# Side-chain changes in a minibinder against a pRiA4b Orf3-like protein

The target is a plasmid pRiA4b Orf3-like domain-containing protein from Pseudomonadota, possibly a single domain of it. The binder is a helical miniprotein of 76 residues.

Target sequence: MLINIYRFKISLIEYHAVPANKLHRILDITGNATFEDLHDLIFTAFDRYDPHLYQFILTHEEAKSDHALYDCKERVLDPYSMEDADMMMDEGDIAHNAAIFTLDDAKLQEKDFIYYRFDFGDDWMHRLCLEKIYPLEAAAIGDEPYAVIVKKVGESPAQYEDEDDEEDET

Starting binder: MTEIEEYLKRQIIKAGRQAPRRDGRTRRDLLYEAVVLLRQLRRINPELVEEVLEDLREEGLTDEDIEFIRRGVARH

Predicted structure:
């Protein structure tokens, strides 16, 4: 039985003008893994410690503007937000539950881009480029989801790096 | 107020003050973060909920924004 391994390069979109080749992660994840598993992997890869709401934006292509990101109709929501999806989604939008929607379910192709937004208040926006899909015999790794950080380039930003200097006071 | 109450209030205001500058789904996501945090605050100290909603109004949230948050909080 063949399974797919998805290799993503993930970088931050607007972080202090740091170019992607200086700050990124390479991640491998199997097609039977959920988007919640992918979230957990990214959370770890950027050394985050404080949980927040998140969503994936399934553009399937590089977004050329903020407009392209926030007008995209197909998303994967964290399970908590999914329970309230009717409050947040426009008619005609497609919302998937991150707890059950798998990488294989998303029908991704090599060189697709998807986006991951973590913490709606601080708006950590990541660009994921699907660099490669390679088949593997399930016997080689078992039938459980497999997710690994292949490479880390650059130091992870502090999750709350601006808290002392730019904290709003009310 | 306790440390956790102060933390929740700060996070709610951080998200909410950004909403007037956004529209569409991004605005709703910011308001929804406030909903989720207010649900947590209510479980700890329900007396603070109305105070925080008034603070959000002072940050520039519209009556429609406040009503969206109230409806969201009331769902649970």
């Amino acid at each position: 039985m063949l399974i797919n391994i998805y290799r993503f390069k993930i970088s931050l979109i607007e972080y202090h003008a740091v170019p992607a080749n200086k700050l990124h992660r390479i991640l491998d994840i199997t097609g039977n893994a959920t988007f919640e598993d992918l979230h957990d992997l990214i959370f770890t890869a950027f050394d985050r410690y404080d949980p927040h709401l998140y969503q994936f934006i399934l553009t399937h292509e590089e977004a050329k503007s903020d407009h392209a990101l926030y007008d995209c109709k197909e998303r994967v929501l964290d399970p908590y937000s999914m329970e309230d999806a009717d409050m947040m989604m426009d008619e005609g939008d497609i919302a998937h539950n991150a707890a059950i929607f798998t990488l294989d379910d998303a029908k991704l192709q090599e060189k697709d881009f998807i986006y991951y937004r973590f913490d709606f208040g601080d708006d950590w926006m990541h660009r994921l480029c699907l660099e490669k899909i390679y088949p593997l015999e399930a016997a080689a790794i078992g039938d459980e989801p497999y997710a690994v950080i292949v490479k880390k380039v650059g130091e992870s930003p502090a999750q709350y790096e601006d808290e002392d200097d730019e904290e709003d006071e009310t | 107020m306790t440390e956790i109450e102060e933390y929740l209030k700060r996070q709610i205001i951080k998200a909410g003050r950004q909403a007037p500058r956004r529209d569409g789904r991004t605005r709703r996501d910011l308001l929804y973060e406030a909903v989720v945090l207010l649900r947590q605050l209510r479980r700890i100290n329900p007396e603070l909920v109305e105070e925080v909603l008034e603070d959000l109004r002072e940050e520039g949230l519209t009556d429609e924004d406040i009503e969206f948050i109230r409806r969201g909080v009331a769902r649970h």

The site on the target includes a helical stretch that mixes Tyr80, Met87 and Met88 with the acidic Glu83, Asp84 and Asp86. Strands contribute Gln55, Arg75 and Arg117, while loops supply Asp50, Leu53, Asp90, Asp93 and the segment from Phe120 to Asp123. All structures, and all gains, losses and neutral effects, are computed rather than measured.

## Variant 1: Asp29→Ala

Introducing Asp29→Ala into the binder is predicted to leave its affinity about the same. In helix 2, Asp29 hydrogen-bonds to target Gln55 and forms a salt bridge with target Arg117. Alanine gives up both and keeps only the packing against target Phe120. The polar contacts may barely repay the cost of stripping water from a carboxylate. The starting design is kept.

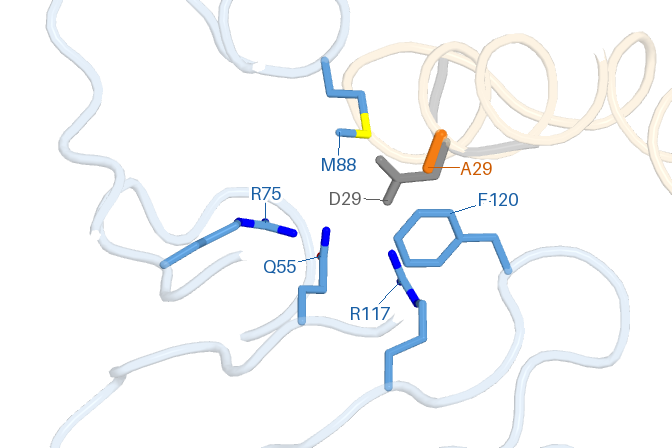
Asp29→Ala, with the old side chain in gray, the new one in orange, and target residues including Gln55, Arg117 and Phe120 in blue. These views use one predicted model apiece and draw its polar contacts as dashes; only those that persist from model to model count as bonds in the text.

## Variant 2: His76→Gln

After His76→Gln, the computed affinity is essentially unchanged. The binder's last residue only grazes target Asp84 as histidine, and brushes target Tyr80, Glu83 and Asp84 as glutamine. Neither side chain makes a firm contact, and the change is set aside.

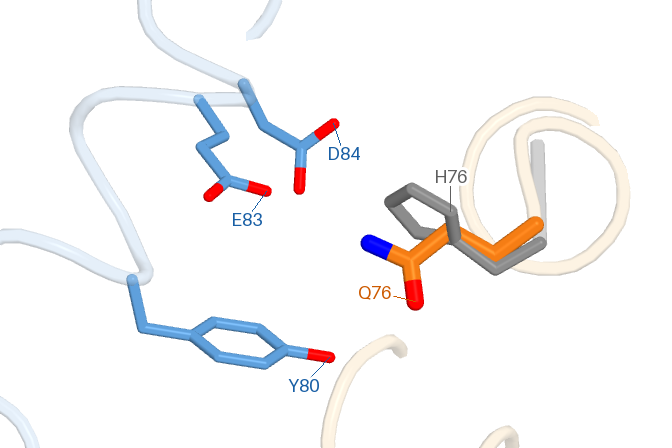
His76→Gln beside target Tyr80, Glu83 and Asp84.

## Variant 3: Ala15→Asn/Leu30→Asn/Gly72→Ala

This variant is expected to associate with the target about as readily as the best design so far. All three original residues make only glancing contact. Asn15 in helix 1 now hydrogen-bonds to the backbone of target Gly121, Asn30 in helix 2 to that of target Phe120, and Ala72 in helix 4 rests against target Met87.

Elsewhere, binder Val36 and Arg39 lose their contacts with target Tyr80, which may cancel the gains. The starting design stays.

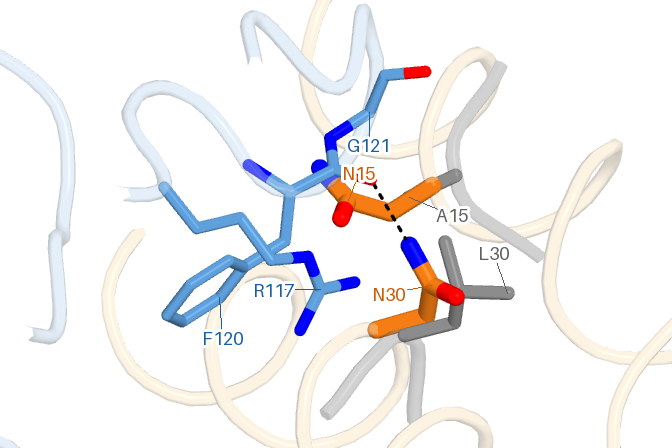
Leu30→Asn and Ala15→Asn with target Arg117, Phe120 and Gly121.

## Variant 4: Thr26→Pro/Leu30→Asn/Phe68→Tyr

The binder bearing these changes is predicted to hold the target less well than the best design so far. Pro26 packs against target Tyr70, which threonine hardly reaches, and Asn30 again bonds to the backbone of target Phe120. In helix 4, Tyr68 keeps the packing against target Met87 and adds a bond to its backbone.

However, binder Gln18 loses its bond to target Gly121, and binder Arg28 its packing against target Met88. Proline lacks a backbone NH and may also disturb helix 2, although its effect is not isolated. None of the changes is kept.

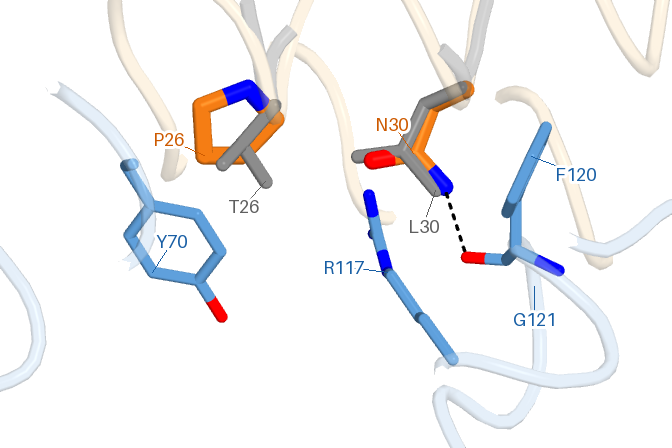
Leu30→Asn and Thr26→Pro with target Tyr70, Arg117, Phe120 and Gly121.

## Variant 5: Arg17→Tyr

Arg17→Tyr versus the best design so far: equivalent in predicted affinity. Neither residue at this helix 1 position makes a lasting contact with the target, which probably explains why exchanging a charge for a ring matters so little. Arg17 stays.

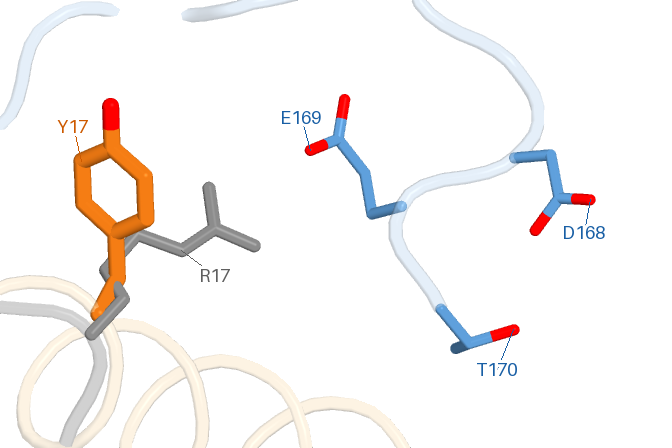
Arg17→Tyr with target Asp168, Glu169 and Thr170.

## Variant 6: Arg25→Tyr/Asp29→Trp/Arg39→Glu

The upshot for these helix 2 changes is far weaker modelled binding. Arg25 forms salt bridges with target Asp90 and Asp93, whereas tyrosine offers them hydrogen bonds without a charge. Trp29 replaces aspartate's polar contacts with broad packing that includes target Leu77 and Met88. Glu39 loses arginine's bond to target Tyr80 and its salt bridge with target Asp84, and binder Glu33 also loses its bonds to the target backbone.

Removing two positive charges from an acidic interface is a plausible cause, though the bulky tryptophan may contribute. The variant is dropped.

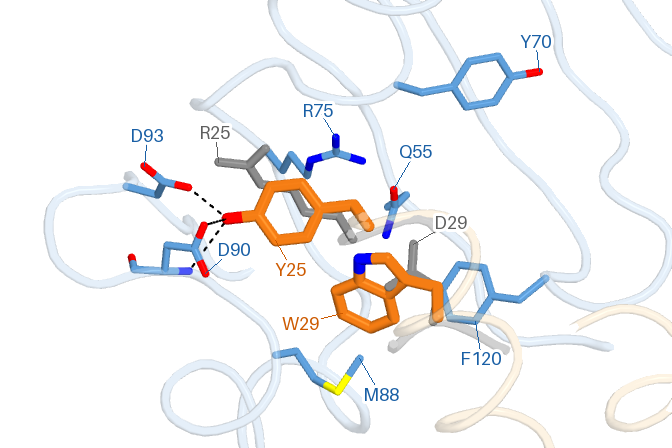
Arg25→Tyr and Asp29→Trp among target Gln55, Met88, Asp90, Asp93 and Phe120.

## Variant 7: Arg28→Gln/Arg39→Met/Arg75→Ser

Introducing these changes sharply lowers the binder's predicted affinity. Beforehand, binder Arg28 and Arg39 in helix 2 pair with target Asp90 and Asp84 respectively, and binder Arg75 in helix 4 pairs with target Asp84 and Asp86. The variant cannot be placed reliably on the target, so its contacts are unknown. All three replacements are neutral, which suggests that the charges matter as a group. The arginines are retained.

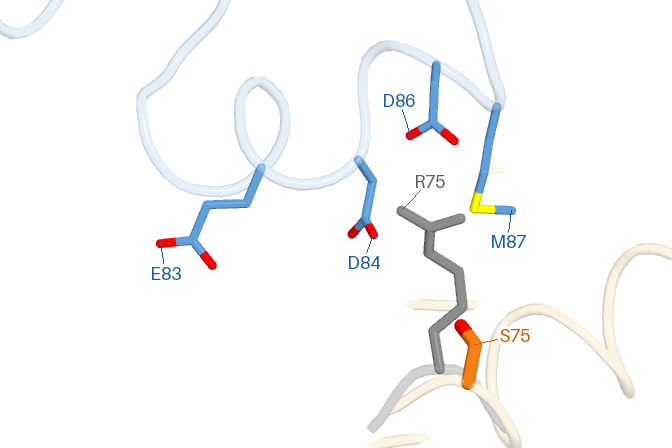
Binder Arg75→Ser, with the variant laid onto the earlier design's pose, near target Glu83, Asp84, Asp86 and Met87.

## Variant 8: Gln11→Val/Gln18→Thr/Arg25→Tyr

After these changes, the computed affinity is much lower. In helix 1, Gln11 lightly touches target His52 and Tyr160, and Gln18 bonds to the backbone of target Gly121. Their shorter replacements make no steady contact. Tyr25 again trades the salt bridges with target Asp90 and Asp93 for hydrogen bonds and packing.

Both variants containing Tyr25 fare badly, pointing to a need for positive charge there, though neither tests it alone. The starting design remains the best so far.

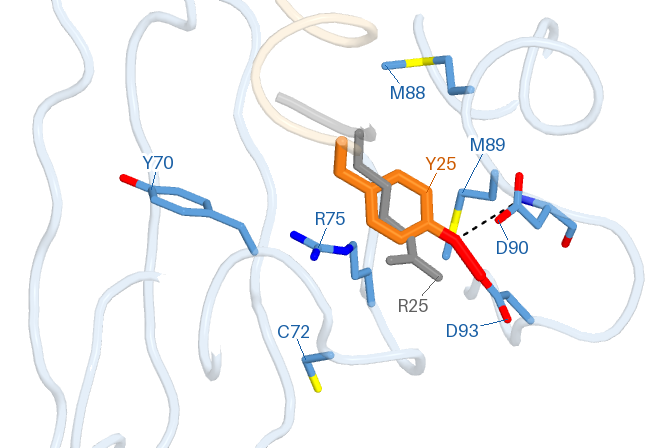
Arg25→Tyr among target Arg75, Met88, Met89, Asp90 and Asp93.

## Variant 9: Ala15→Asn/Leu30→Asn/His76→Gln

This variant is predicted to associate more readily than the best design so far. Where alanine and leucine only skim the target loop, Asn15 bonds to the backbone of target Gly121 and Asn30 to that of target Phe120. Small amides suit exposed backbone because they both donate and accept hydrogen bonds. Gln76 has no stable contact. Binder Tyr7 gains packing against target Asp50, and binder Arg22 bonds to the backbone of target Phe120 while approaching target Arg117. Binder Gln18 loses its backbone bond.

The same asparagines give no net gain alongside Ala72 in variant 3, where contacts with target Tyr80 are lost. Here those contacts survive, which may explain the difference, although Gln76 could contribute despite being neutral alone. All three changes are carried forward.

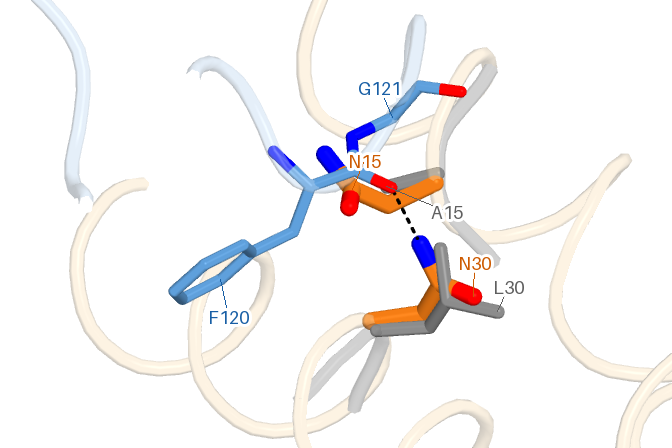
Leu30→Asn and Ala15→Asn beside target Phe120 and Gly121.

## Variant 10: Asn30→Phe

The binder bearing Asn30→Phe is expected to hold the target far less well than the best design so far. The ring lies against target Phe120 and Gly121 but cannot make asparagine's hydrogen bond to the backbone. Binder Tyr7 also loses its hold on target Asp50. The loop appears to prefer a small polar partner here, and the added bulk may shift helix 1. Asn30 stays.

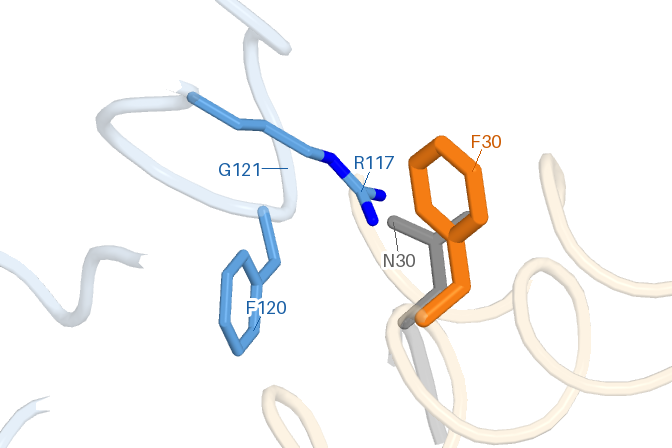
Asn30→Phe with target Arg117, Phe120 and Gly121.

## Variant 11: Arg22→Tyr

Arg22→Tyr versus the best design so far: stronger predicted binding. Arg22, in the loop before helix 2, forms a salt bridge with target Asp123 and bonds to the backbone of target Phe120, but sits near the like charge of target Arg117. Tyrosine hydrogen-bonds to target Asp123 and packs against target Tyr70. Binder Gln18 also gains a bond to that aspartate, and binder Asp29 switches its salt bridge from target Arg117 to target Arg75.

Relief of repulsion together with new aromatic packing plausibly accounts for the gain. Tyr22 is carried forward.

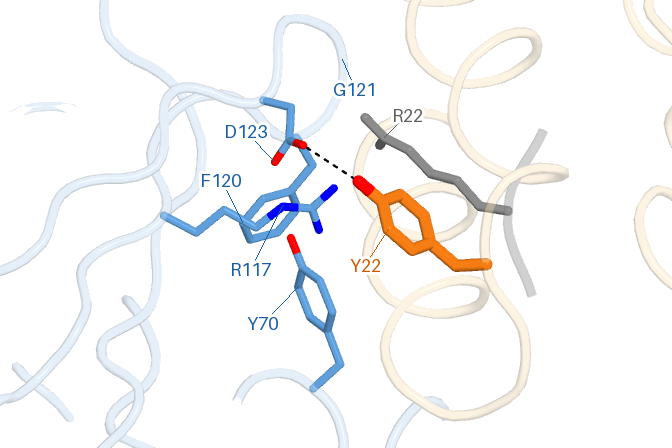
Arg22→Tyr among target Tyr70, Arg117, Phe120 and Asp123.

## Variant 12: Thr26→Pro/Phe68→Tyr/Gly72→Ala

For this combination, the result is weaker modelled binding. Pro26 and Tyr68 pack against target Tyr70 and Met87, as their predecessors do, and Ala72 adds contact with the same methionine. In helix 1, binder Tyr7 takes over from Gln11 in bonding to target Tyr160, while binder Lys14 and Asn15 lose contacts with target Gly121. The loosened grip on that loop may outweigh the extra packing. The changes are discarded.

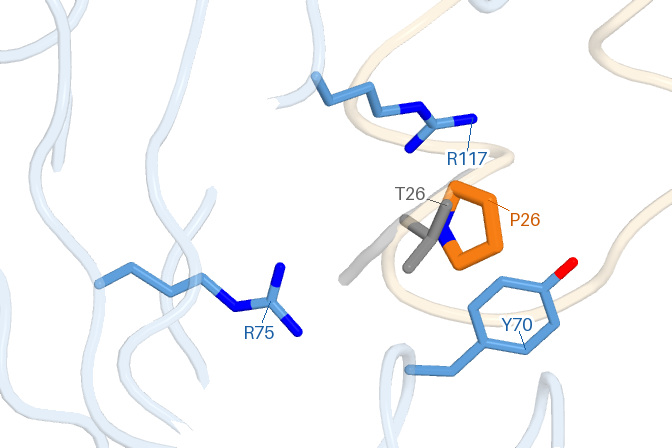
Thr26→Pro with target Tyr70, Arg75 and Arg117.

## Variant 13: Glu6→Arg/Arg42→Leu/Phe68→Tyr

Introducing these changes keeps the predicted affinity about level. Glu6 in helix 1 and Arg42 in helix 2 have no steady target contact, and of their replacements only Arg6 grazes the target, at Asp168. Tyr68 keeps its packing and bonds to the backbone of target Met87, without evident benefit.

Tyrosine thus seems tolerated at position 68, making Pro26 the likelier shared liability in variants 4 and 12. The best design so far is unchanged.

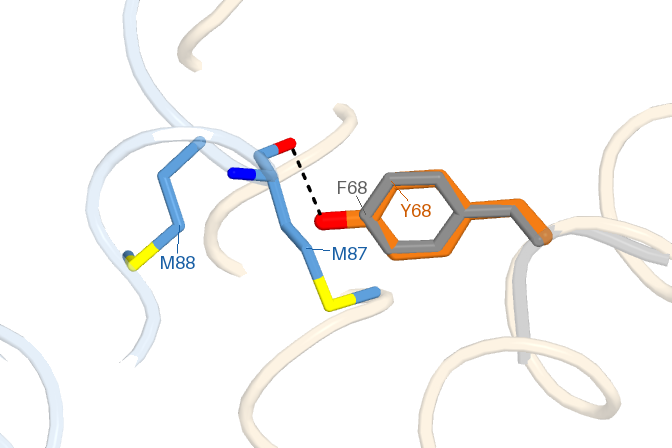
Phe68→Tyr beside target Met87 and Met88.

## Variant 14: Asn15→His

After Asn15→His, the expected affinity is far lower. Histidine loses the bond to the backbone of target Gly121 and only brushes the loop. Three helix 1 neighbours also lose contacts: Gln11 with target Tyr160, Lys14 with target Gly121, and Gln18 with target Asp123. The ring probably cannot reproduce the amide's geometry and unseats this part of the helix. Asn15 stays.

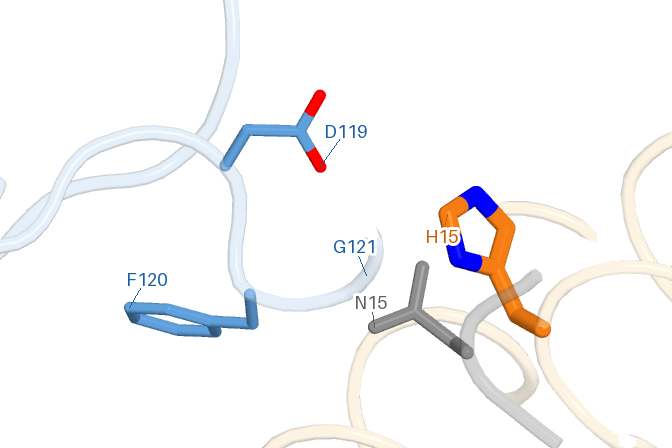
Asn15→His with target Asp119, Phe120 and Gly121.

## Variant 15: Tyr32→Gln

The Tyr32→Gln variant is predicted to associate much less readily than the best design so far. From helix 2, Tyr32 packs against target Leu53, Tyr80, Ser81, Asp84, Met87 and Met88. Glutamine preserves its hydrogen bond to target Asp84 but packs only against that residue and target Met88. Binder Val36 and Arg39 also lose their contacts with target Tyr80. Since the hydrogen bond survives, the ring's broad surface appears to be what matters. Tyr32 is retained.

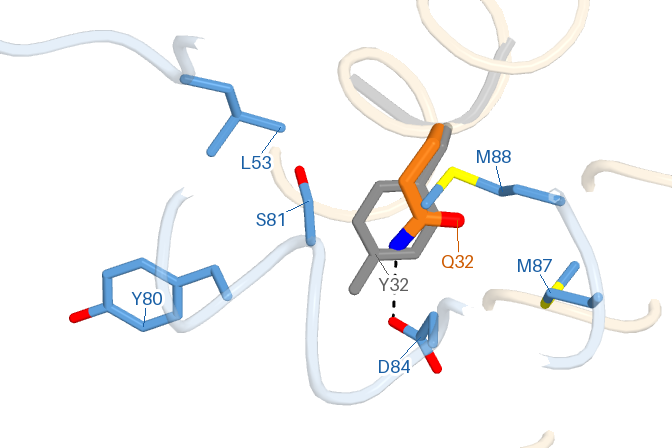
Tyr32→Gln among target Leu53, Tyr80, Ser81, Asp84, Met87 and Met88.

## Variant 16: Gly72→Thr

The binder bearing Gly72→Thr is computed to hold the target less well than the best design so far. Glycine scarcely meets target Met87, while threonine packs against both it and target Asp84. Among the accompanying shifts, binder Arg39 loses its bond to target Tyr80, binder Gln18 its bond to target Asp123, and binder Glu33 its packing against target Phe120.

Neither variant with Ala72 improves the design either, so a side chain here may nudge the binder away from better contacts. Gly72 stays.

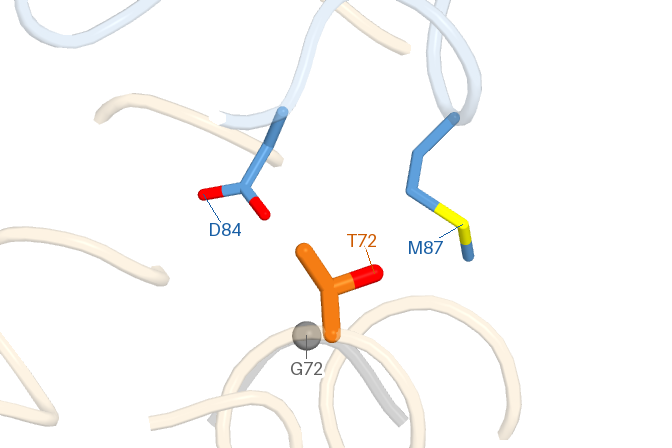
Gly72→Thr beside target Asp84 and Met87.

## Variant 17: Arg28→Phe

Arg28→Phe versus the best design so far: weaker in predicted affinity. Phenylalanine still lies against target Met88 but loses the bond to its backbone and the salt bridge with target Asp90. Binder Val36 and Arg39 again lose contacts with target Tyr80. Packing alone seems unable to replace arginine's charged tip, and Arg28 is kept.

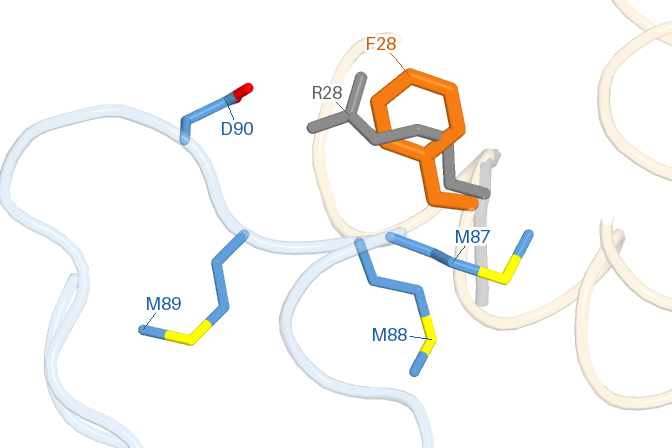
Arg28→Phe with target Met87, Met88, Met89 and Asp90.

## The final design

The overall best is variant 11, which carries Ala15→Asn/Arg22→Tyr/Leu30→Asn/His76→Gln. It is predicted to bind far better than the starting design, and its interface is modelled with confidence.

Final binder: MTEIEEYLKRQIIKNGRQAPRYDGRTRRDNLYEAVVLLRQLRRINPELVEEVLEDLREEGLTDEDIEFIRRGVARQ

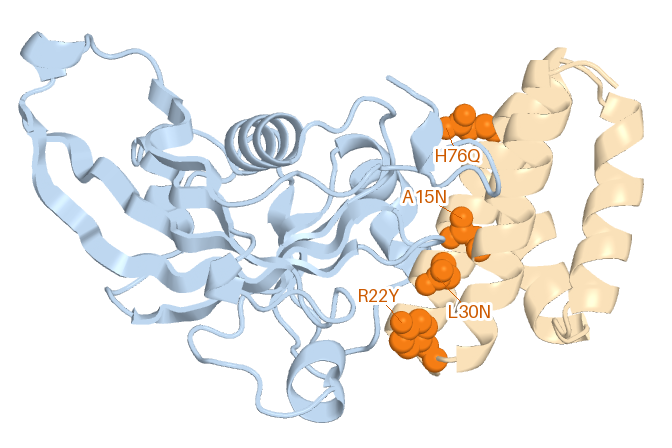
The final complex, with the target in pale blue, the binder in pale orange, and side chains that differ from the start as orange spheres.

## What this target wants from a binder

The predictions favor an aromatic centre flanked by positive charges. Binder Tyr32 covers the target surface around Leu53, Tyr80 and Met88, supported by binder Val36 and a ring at binder position 68. Binder arginines 25, 28, 39 and 75 meet target Asp84, Asp86, Asp90 and Asp93, although only Arg28 is tested alone.

Along the target loop from Phe120 to Asp123, the predictions favor asparagines at binder positions 15 and 30 to bond with the backbone, while binder Lys14 pairs with target Asp122. At binder position 22, where arginine approaches target Arg117, tyrosine does better. Binder positions 6, 17 and 42 appear tolerant, as does position 29 toward alanine in the starting design.

The changes to avoid, on these predictions, are histidine at binder position 15, phenylalanine at 30, loss of the ring at 32, and removal of the arginines facing the target's acidic stretch. Threonine at 72 is also disfavored, as is probably proline at 26. A new local contact is a poor guide by itself, because several variants gain packing in one place while losing established contacts elsewhere.